User: The target is a thioredoxin-like fold domain-containing protein from Syntrophales.

Target sequence: MSKNSVKQVMIDNRQIGIVGLETAIEKAKTVCAKSSESEISSYLLGAVSDQNYIPSSAAAAYGKALLREYKIALNLPVDPETQNGLTILVLGMGCARCDQLQSDVRDVLSEMQIAADIRHVTDIREISHFGILGAPALVINNKVVAVGEIPPKSLIRRWITDACGIYF

Starting minibinder: GRERARRAERIFNYLLFMRELYRHFDGDAEEAFEFILKRVKAPQRRLARRLMQAVREHPDFDDETGYRIAAEILDELQ

Predicted starting complex, target first:
């Protein structure tokens, strides 16, 4: 019956206490019964936001960790890709420059022999949560690194290297 | 120059994004613009308002018009 209990959750190799997570998961079992993983992640993030400080730069990392806790609580399989710690988003509403950026990121990942999901976020309401003024935009581990231009591949490689090095 | 062209191109990409936002929230464009304005940092709010103004005045701009507006906005920022 502890609705405001604190549950310790691993986010980017840090143990962070989340107030109200158990209650949010219990509600999500019914509210999100037919929802996609993205919708469950967004629901959980929203459900805990009023009792926890969640920087916008960390929202994707928090969302993935909360989804993982939801899956564990329901005894569902945890996707290995959810545990790699590298989250890459391309934000934009389906433009040629968004396609080019996505292609460039895939090229860099292939060259580095890193398997990671690249998600293209096209929903304007979701994009707007990142507070950007333009597209395409690149987000790596919840940090907006480029807006309104396609960065050089060498810089993309540097950002991915830095993100992967964090997991030692 | 080449640097000016690159900066104008970036502002043009911002105009395209704002136009898509305006179109997506048909009838509710003011709500969508307020949503974004609450999230941008203070230095960017002037640019955000200027982009919204341009899109309201030219909601169906073609590329030629869009690049012209982008150059105008770039000059205003300097």
């Amino acid at each position: 019956m502890s609705k405001n209990s604190v549950k310790q959750v691993m986010i980017d190799n840090r143990q962070i206490g989340i107030v109200g997570l158990e209650t949010a998961i219990e509600k999500a079992k019914t509210v999100c019964a037919k929802s996609s993983e993205s919708e469950i992640s967004s629901y959980l993030l929203g459900a805990v936001s009023d009792q926890n400080y969640i920087p916008s730069s960390a929202a994707a990392a928090y969302g993935k960790a909360l989804l993982r806790e939801y899956k564990i609580a329901l005894n569902l399989p945890v996707d290995p890709e959810t545990q790699n710690g590298l989250t890459i988003l391309v934000l934009g509403m389906g433009c040629a420059r968004c396609d080019q950026l996505q292609s460039d990121v895939r090229d860099v990942l292939s060259e580095m022999q890193i398997a990671a999901d690249i998600r293209h976020v096209t929903d304007i309401r979701e994009i707007s949560h990142f507070g950007i003024l333009g597209a395409p935009a690149l987000v790596i581990n919840n940090k907006v690194v480029a807006v309104g231009e396609i960065p050089p591949k060498s810089l993309i490689r540097r950002w991915i290297t830095d993100a992967c090095g964090i997991y030692f | 120059g080449r640097e000016r062209a690159r900066r104008a191109e970036r502002i043009f990409n911002y105009l395209l994004f704002m136009r898509e936002l305006y179109r997506h929230f048909d009838g509710d464009a003011e709500e969508a613009f307020e949503f974004i304005l609450k999230r941008v940092k203070a230095p960017q709010r002037r640019l955000a308002r200027r982009l919204m103004q341009a899109v309201r005045e030219h909601p169906d701009f073609d590329d030629e018009t869009g690049y012209r507006i982008a150059a105008e906005i770039l000059d205003e920022l300097q």

Expert: Every structure and outcome here is computed by prediction, not measured.

User: The binder's Leu21 and His24, in helix 1, both rest on the target's Ile124. True or false: a candidate with p.Leu21Glu and p.His24Asn binds less tightly than the starting baseline.

Expert: True, it is predicted to bind far less tightly, with no reliable pose. Polar replacements probably cover hydrophobic Ile124 poorly, though neither is tested alone.

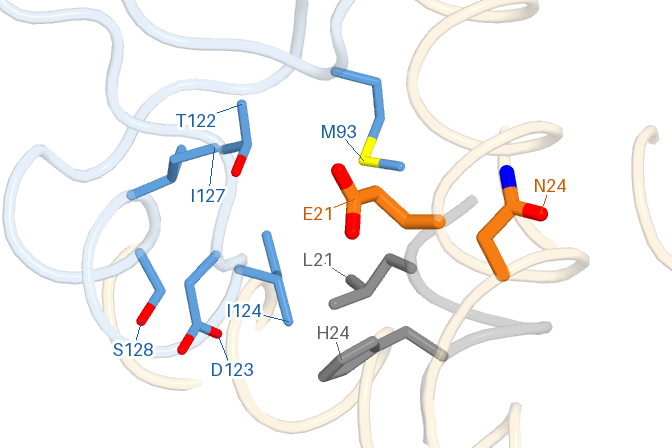
Binder replacements p.Leu21Glu and p.His24Asn near the target's Asp123 and Ile124, with old side chains gray, new ones orange and target residues blue. Only one of the repeated predictions is pictured each time, with dashes for its possible hydrogen bonds; the text follows the consensus of the predictions, so the two can differ.

User: Binder Phe17, in helix 1, contacts the target's Met93, Ile124, Ile127 and Ile132 through Gly134. Is p.Phe17Ile an improvement?

Expert: No, it is a large predicted step backward, and placement becomes uncertain. Isoleucine, smaller and branched, probably cannot span this hydrophobic patch as the ring does.

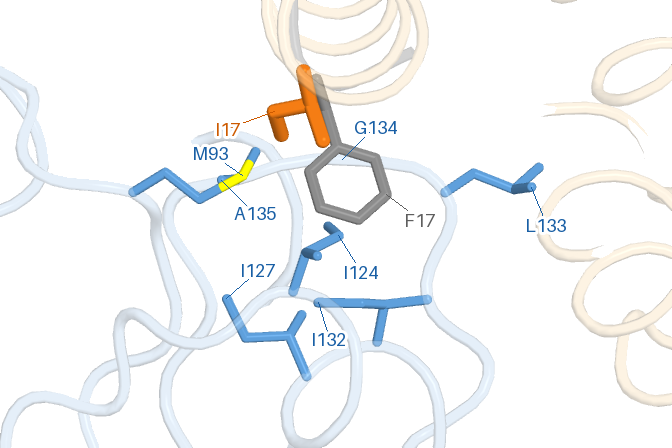
Replacement p.Phe17Ile, laid onto the baseline pose, near target Met93, Ile124 and Leu133.

User: Binder Arg39, in helix 2, lies against the target's His129. Is p.Arg39Tyr worth it?

Expert: Probably, yes: a large gain is predicted, making this the baseline. Tyr39 packs against target Ser128 and His129 and hydrogen-bonds to His129, while binder Ile36 now reaches Ser128. A rigid ring with a hydroxyl seems to suit this polar helix better than a flexible, charged chain.

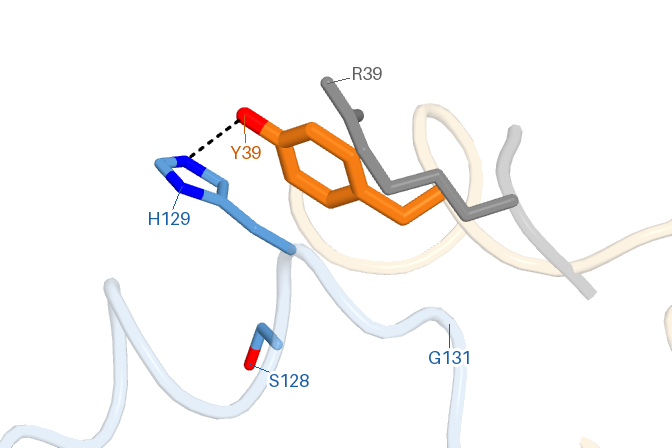
Replacement p.Arg39Tyr beside target Ser128 and His129.

User: Binder Phe17 covers its hydrophobic patch, Glu20 touches target Met93, Phe35 meets target Arg125 and Ser128, and Tyr67 grazes target Arg97. Do p.Phe17Ile, p.Glu20Val, p.Phe35Tyr and p.Tyr67Val tighten or loosen binding?

Expert: They loosen it greatly in the prediction, leaving no dependable pose. Ile17 is already costly alone, so this says little about the other replacements.

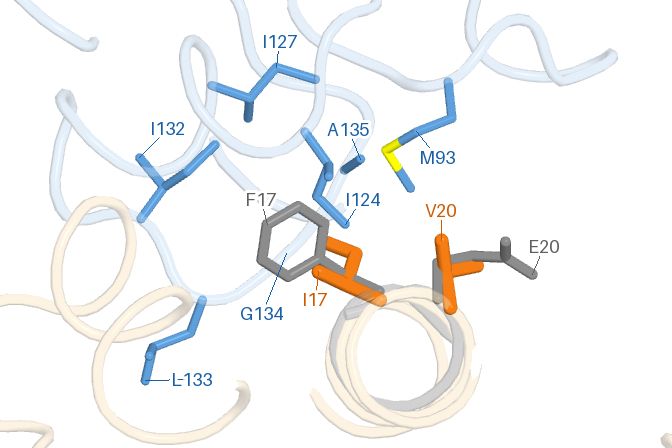
Replacements p.Phe17Ile and p.Glu20Val, laid onto the baseline pose, near target Met93 and Ile124.

User: In binder helix 1, Glu9 forms a salt bridge with target Arg97, and Met18 touches target Leu133. How does p.Glu9Ser with p.Met18Leu compare with the baseline?

Expert: Its predicted affinity falls far short. Neither new residue holds a contact, and the pose shifts. Binder Glu31 gains a salt bridge to target Arg125, but binder Arg10 and Asn13 lose hydrogen bonds to target Val147 and Arg97, respectively. The shorter side chains may lack the necessary reach.

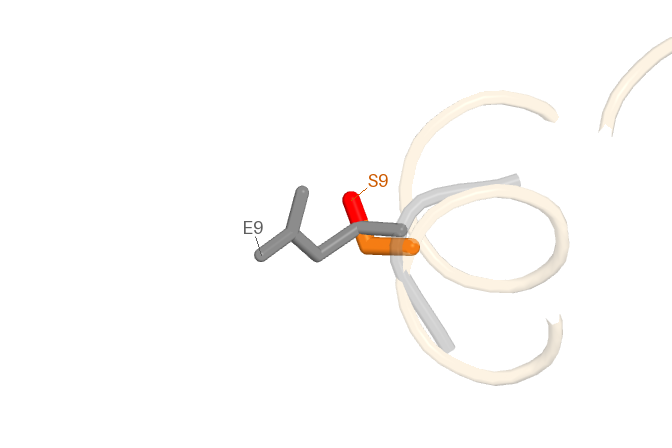
Replacement p.Glu9Ser, with the old binder laid onto the new pose and no target residue close enough to draw.

User: Binder His24 rests on target Ile124 and hydrogen-bonds to target Arg125. Would p.His24Glu make a stronger or weaker binder?

Expert: Neither; predicted binding is comparable, so the baseline stays. Glu24 touches both residues and forms a salt bridge with Arg125. Trading one exposed polar interaction for another may bring little net gain.

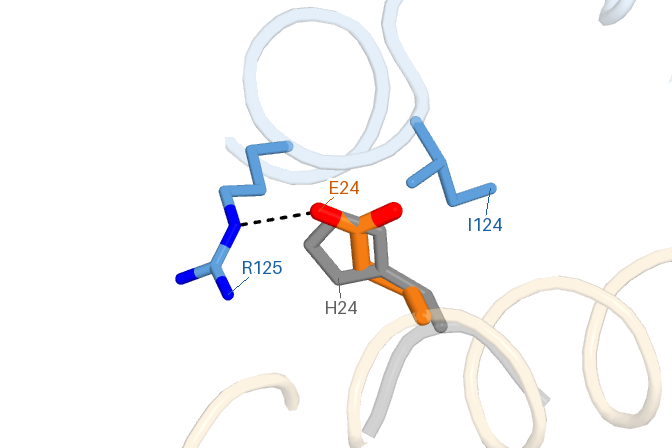
Replacement p.His24Glu beside target Ile124 and Arg125.

User: Binder Arg6, in helix 1, pairs with target Glu149, and binder Leu51, in helix 3, touches target Leu133. True or false: p.Arg6Trp with p.Leu51Val binds less tightly.

Expert: True, far less tightly by prediction, and without a trustworthy pose. Tryptophan cannot supply the salt bridge and valine has less reach; either could be responsible.

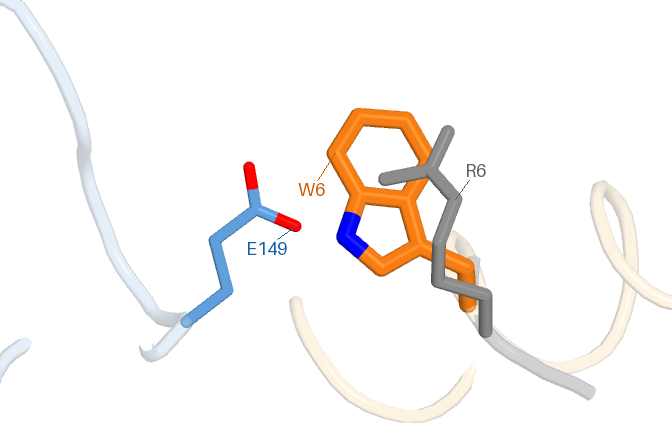
Replacement p.Arg6Trp, laid onto the baseline pose, near target Glu149.

User: Alongside Arg6 and its salt bridge, binder Arg10 hydrogen-bonds to the target's Val147 backbone and lies against Gly148. Is p.Arg6Ser with p.Arg10His an improvement?

Expert: No, predicted binding drops sharply. Ser6 makes no lasting contact, His10 turns to hydrogen-bond with target Glu149, and binder Met18 leaves target Leu133. This acidic spot with its accessible backbone probably prefers long, positive side chains.

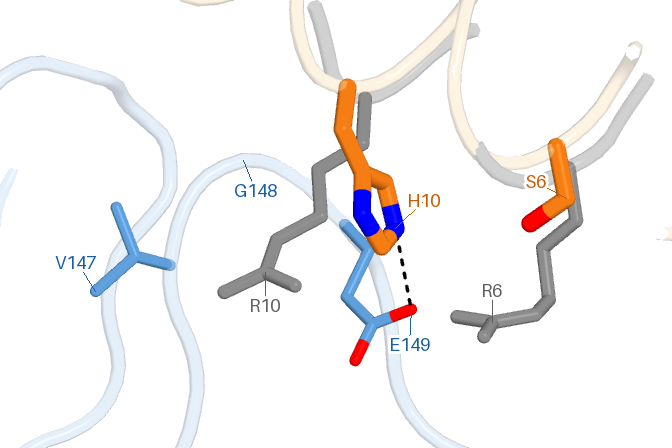
Replacements p.Arg6Ser and p.Arg10His near target Val147, Gly148 and Glu149.

User: Binder His24 contacts target Ile124 and Arg125, while binder Gln44, in helix 3, touches target Leu133. Is p.His24Glu with p.Gln44Glu worth it?

Expert: Probably, yes. A gain is predicted, and both enter the baseline. Glu24 again pairs with Arg125, and Glu44 still touches Leu133. Since Glu24 alone changes little, Glu44 or the combination seems responsible, but the contacts do not show why.

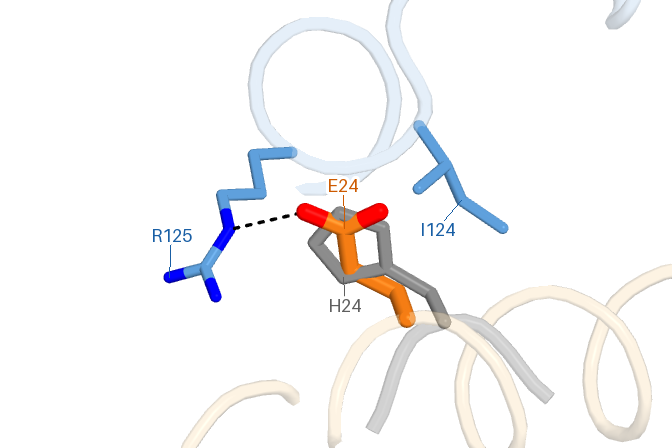
Replacement p.His24Glu next to target Ile124 and Arg125.

User: Binder Asn13 touches target Arg97 and hydrogen-bonds to the target's Gly148 backbone. Binder Leu21 meets target Ile124, and binder Leu47 and Ala48 meet target Leu133. Do p.Asn13Met, p.Leu21Trp, p.Leu47Trp and p.Ala48Ile tighten or loosen binding?

Expert: They loosen it severely, going by the prediction, and no clear pose emerges. Methionine lacks asparagine's hydrogen-bonding amide, and the added bulk may crowd the interface. The individual effects cannot be separated.

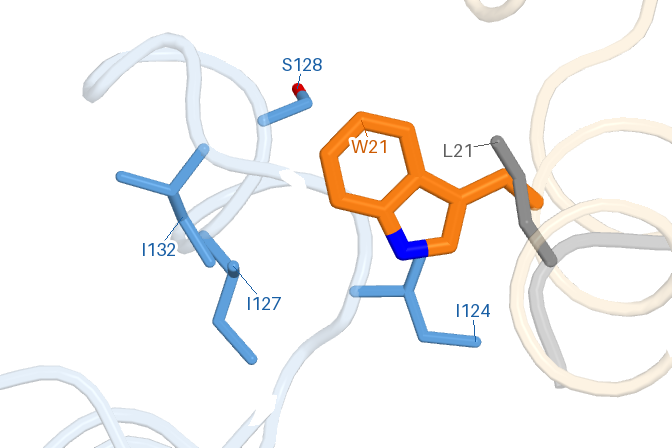
Replacement p.Leu21Trp near target Ile124, Ile127 and Ser128.

User: Binder Arg6 and Arg10 hold the target's Val147 to Glu149 stretch, while Leu21 and Ala48 touch target Ile124 and Leu133, respectively. How does a candidate with p.Arg6Gln, p.Arg10Glu, p.Leu21Phe and p.Ala48Leu compare?

Expert: It falls well below the baseline in predicted affinity, with uncertain placement. Removing both positive charges and putting an acid near Glu149 plausibly hurts, as might the larger hydrophobic residues.

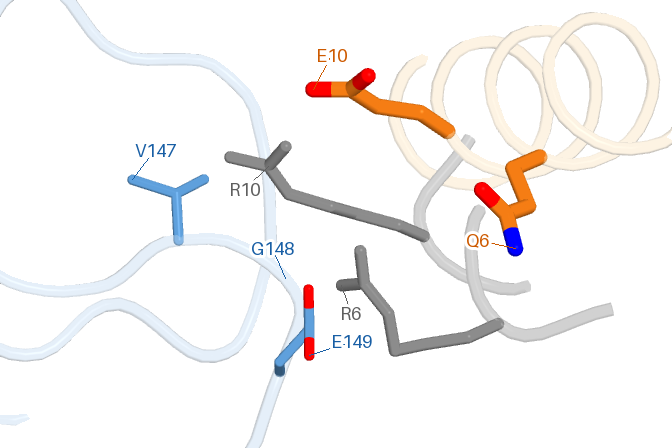
Replacements p.Arg6Gln and p.Arg10Glu near target Val147, Gly148 and Glu149.

User: Binder Arg10 bonds to target Val147, Phe17 and Leu21 share target Ile124, and Phe25 lies against target Arg125. Would p.Arg10His, p.Phe17Trp, p.Leu21Met and p.Phe25Val give a stronger or weaker binder?

Expert: Much weaker, as modelled. Trp17 trades target Met93 and Ile124 for Ile132 and Ala135, while Met21 and Val25 touch Ile124. His10 loses the backbone hydrogen bond, as does binder Asn13, and binder Glu9 parts from target Arg97. A new salt bridge from binder Asp28 to Arg125 apparently cannot make up for these lost anchors.

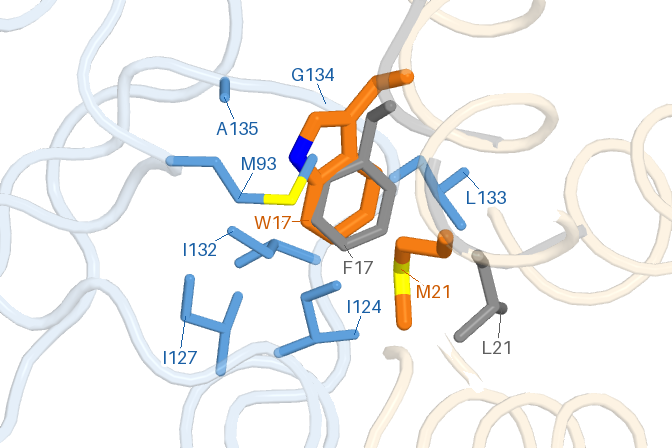
Replacements p.Phe17Trp and p.Leu21Met near target Met93, Ile124, Ile132 and Ala135.

User: Binder Phe25 rests on target Arg125, and binder Leu47 on target Leu133. True or false: p.Phe25Tyr with p.Leu47Asn binds less tightly.

Expert: True, the predicted loss is large and the pose unresolved. Polar asparagine is probably a poor partner for Leu133, though tyrosine's hydroxyl could also contribute.

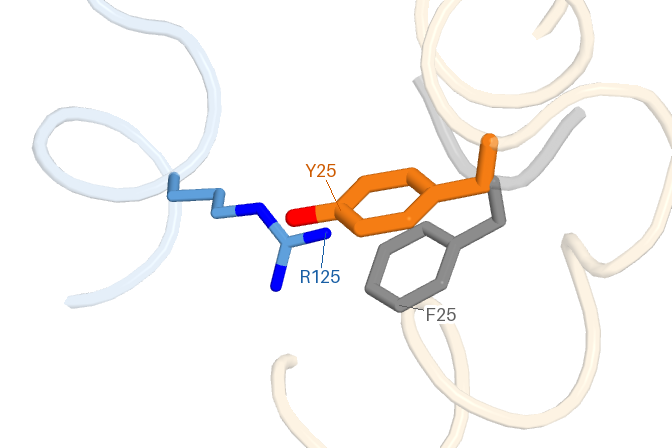
Replacement p.Phe25Tyr, laid onto the baseline pose, near target Arg125.

User: Binder Lys41, in a loop, and Ile69, in helix 4, have no persistent target contact. Is p.Lys41Pro with p.Ile69Leu an improvement?

Expert: No, it is predicted to be on par, and neither is kept. Pro41 only brushes target Gly131, and Leu69 makes no regular contact, which probably explains the tolerance.

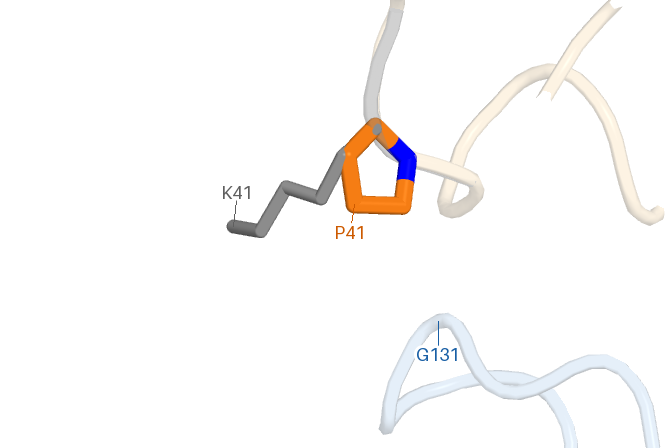
Replacement p.Lys41Pro near target Gly131.

User: Binder Glu20 touches target Met93, and the binder's loop residue Val40 touches target Leu133; binder Ile11 and Tyr67 make no consistent contact. Are p.Ile11Arg, p.Glu20Ala, p.Val40Ile and p.Tyr67Arg worth it?

Expert: Probably, yes; binding is predicted to improve, and all are carried forward. Ile40 reaches target Gly131 as well as Leu133, Ala20 skims Met93 and Ile124, and neither new arginine engages the target. Binder Arg10 adds a salt bridge to target Glu149, while binder Leu51 leaves Leu133. Fuller loop packing and the extra charge pair may help, but no replacement can be credited alone.

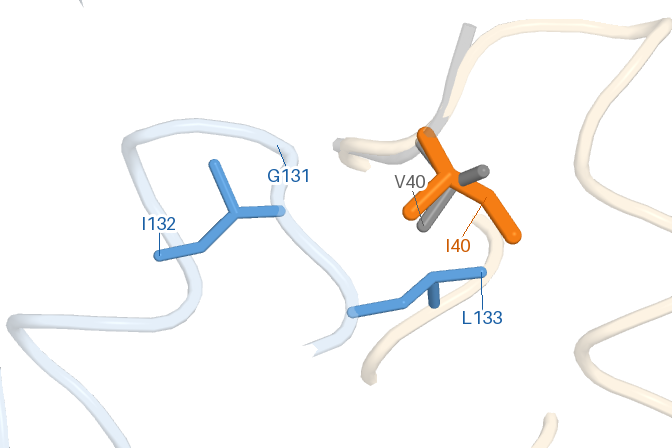
Replacement p.Val40Ile beside target Gly131, Ile132 and Leu133.

User: Which design is best overall, and what does this target want?

Expert: That last candidate, with a confidently modelled interface and far better predicted binding than the start: GRERARRAERRFNYLLFMRALYREFDGDAEEAFEFILKYIKAPERRLARRLMQAVREHPDFDDETGRRIAAEILDELQ

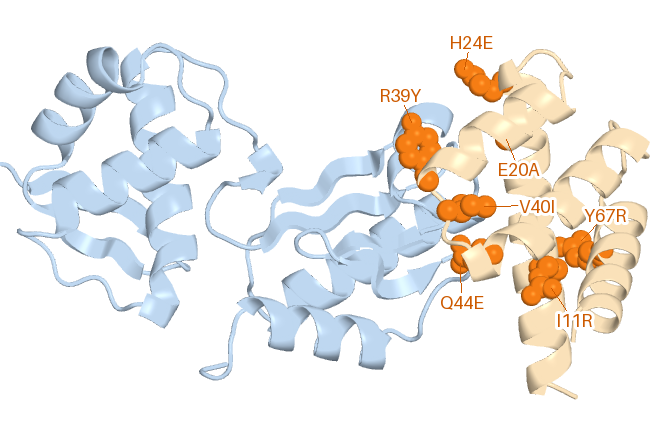
The final complex, target pale blue and binder pale orange, with side chains that differ from the start as orange spheres.

The predictions favor phenylalanine at binder position 17, covering the target's Met93, Ile124, Ile127 and Leu133, with Leu21 beside it. Binder Tyr14, Ile40, Leu47 and small Ala48 give target Leu133 a largely hydrophobic surround.

At the edges, they favor long, positive binder side chains at 6 and 10 for target Glu149, and hydrogen bonds from binder Arg10 and Asn13 to the target's Val147 and Gly148 backbone. Binder Tyr39, hydrogen-bonded to target His129, is the clearest single gain. Binder Phe25 and Phe35 lie against target Arg125, and Glu24, which pairs with it, brings a gain only when joined by Glu44.

They disfavor isoleucine at binder position 17. On the weaker evidence of combined replacements, they also argue against removing Arg6 or Arg10, making 21 or 47 polar, and adding bulk at 21, 47 or 48.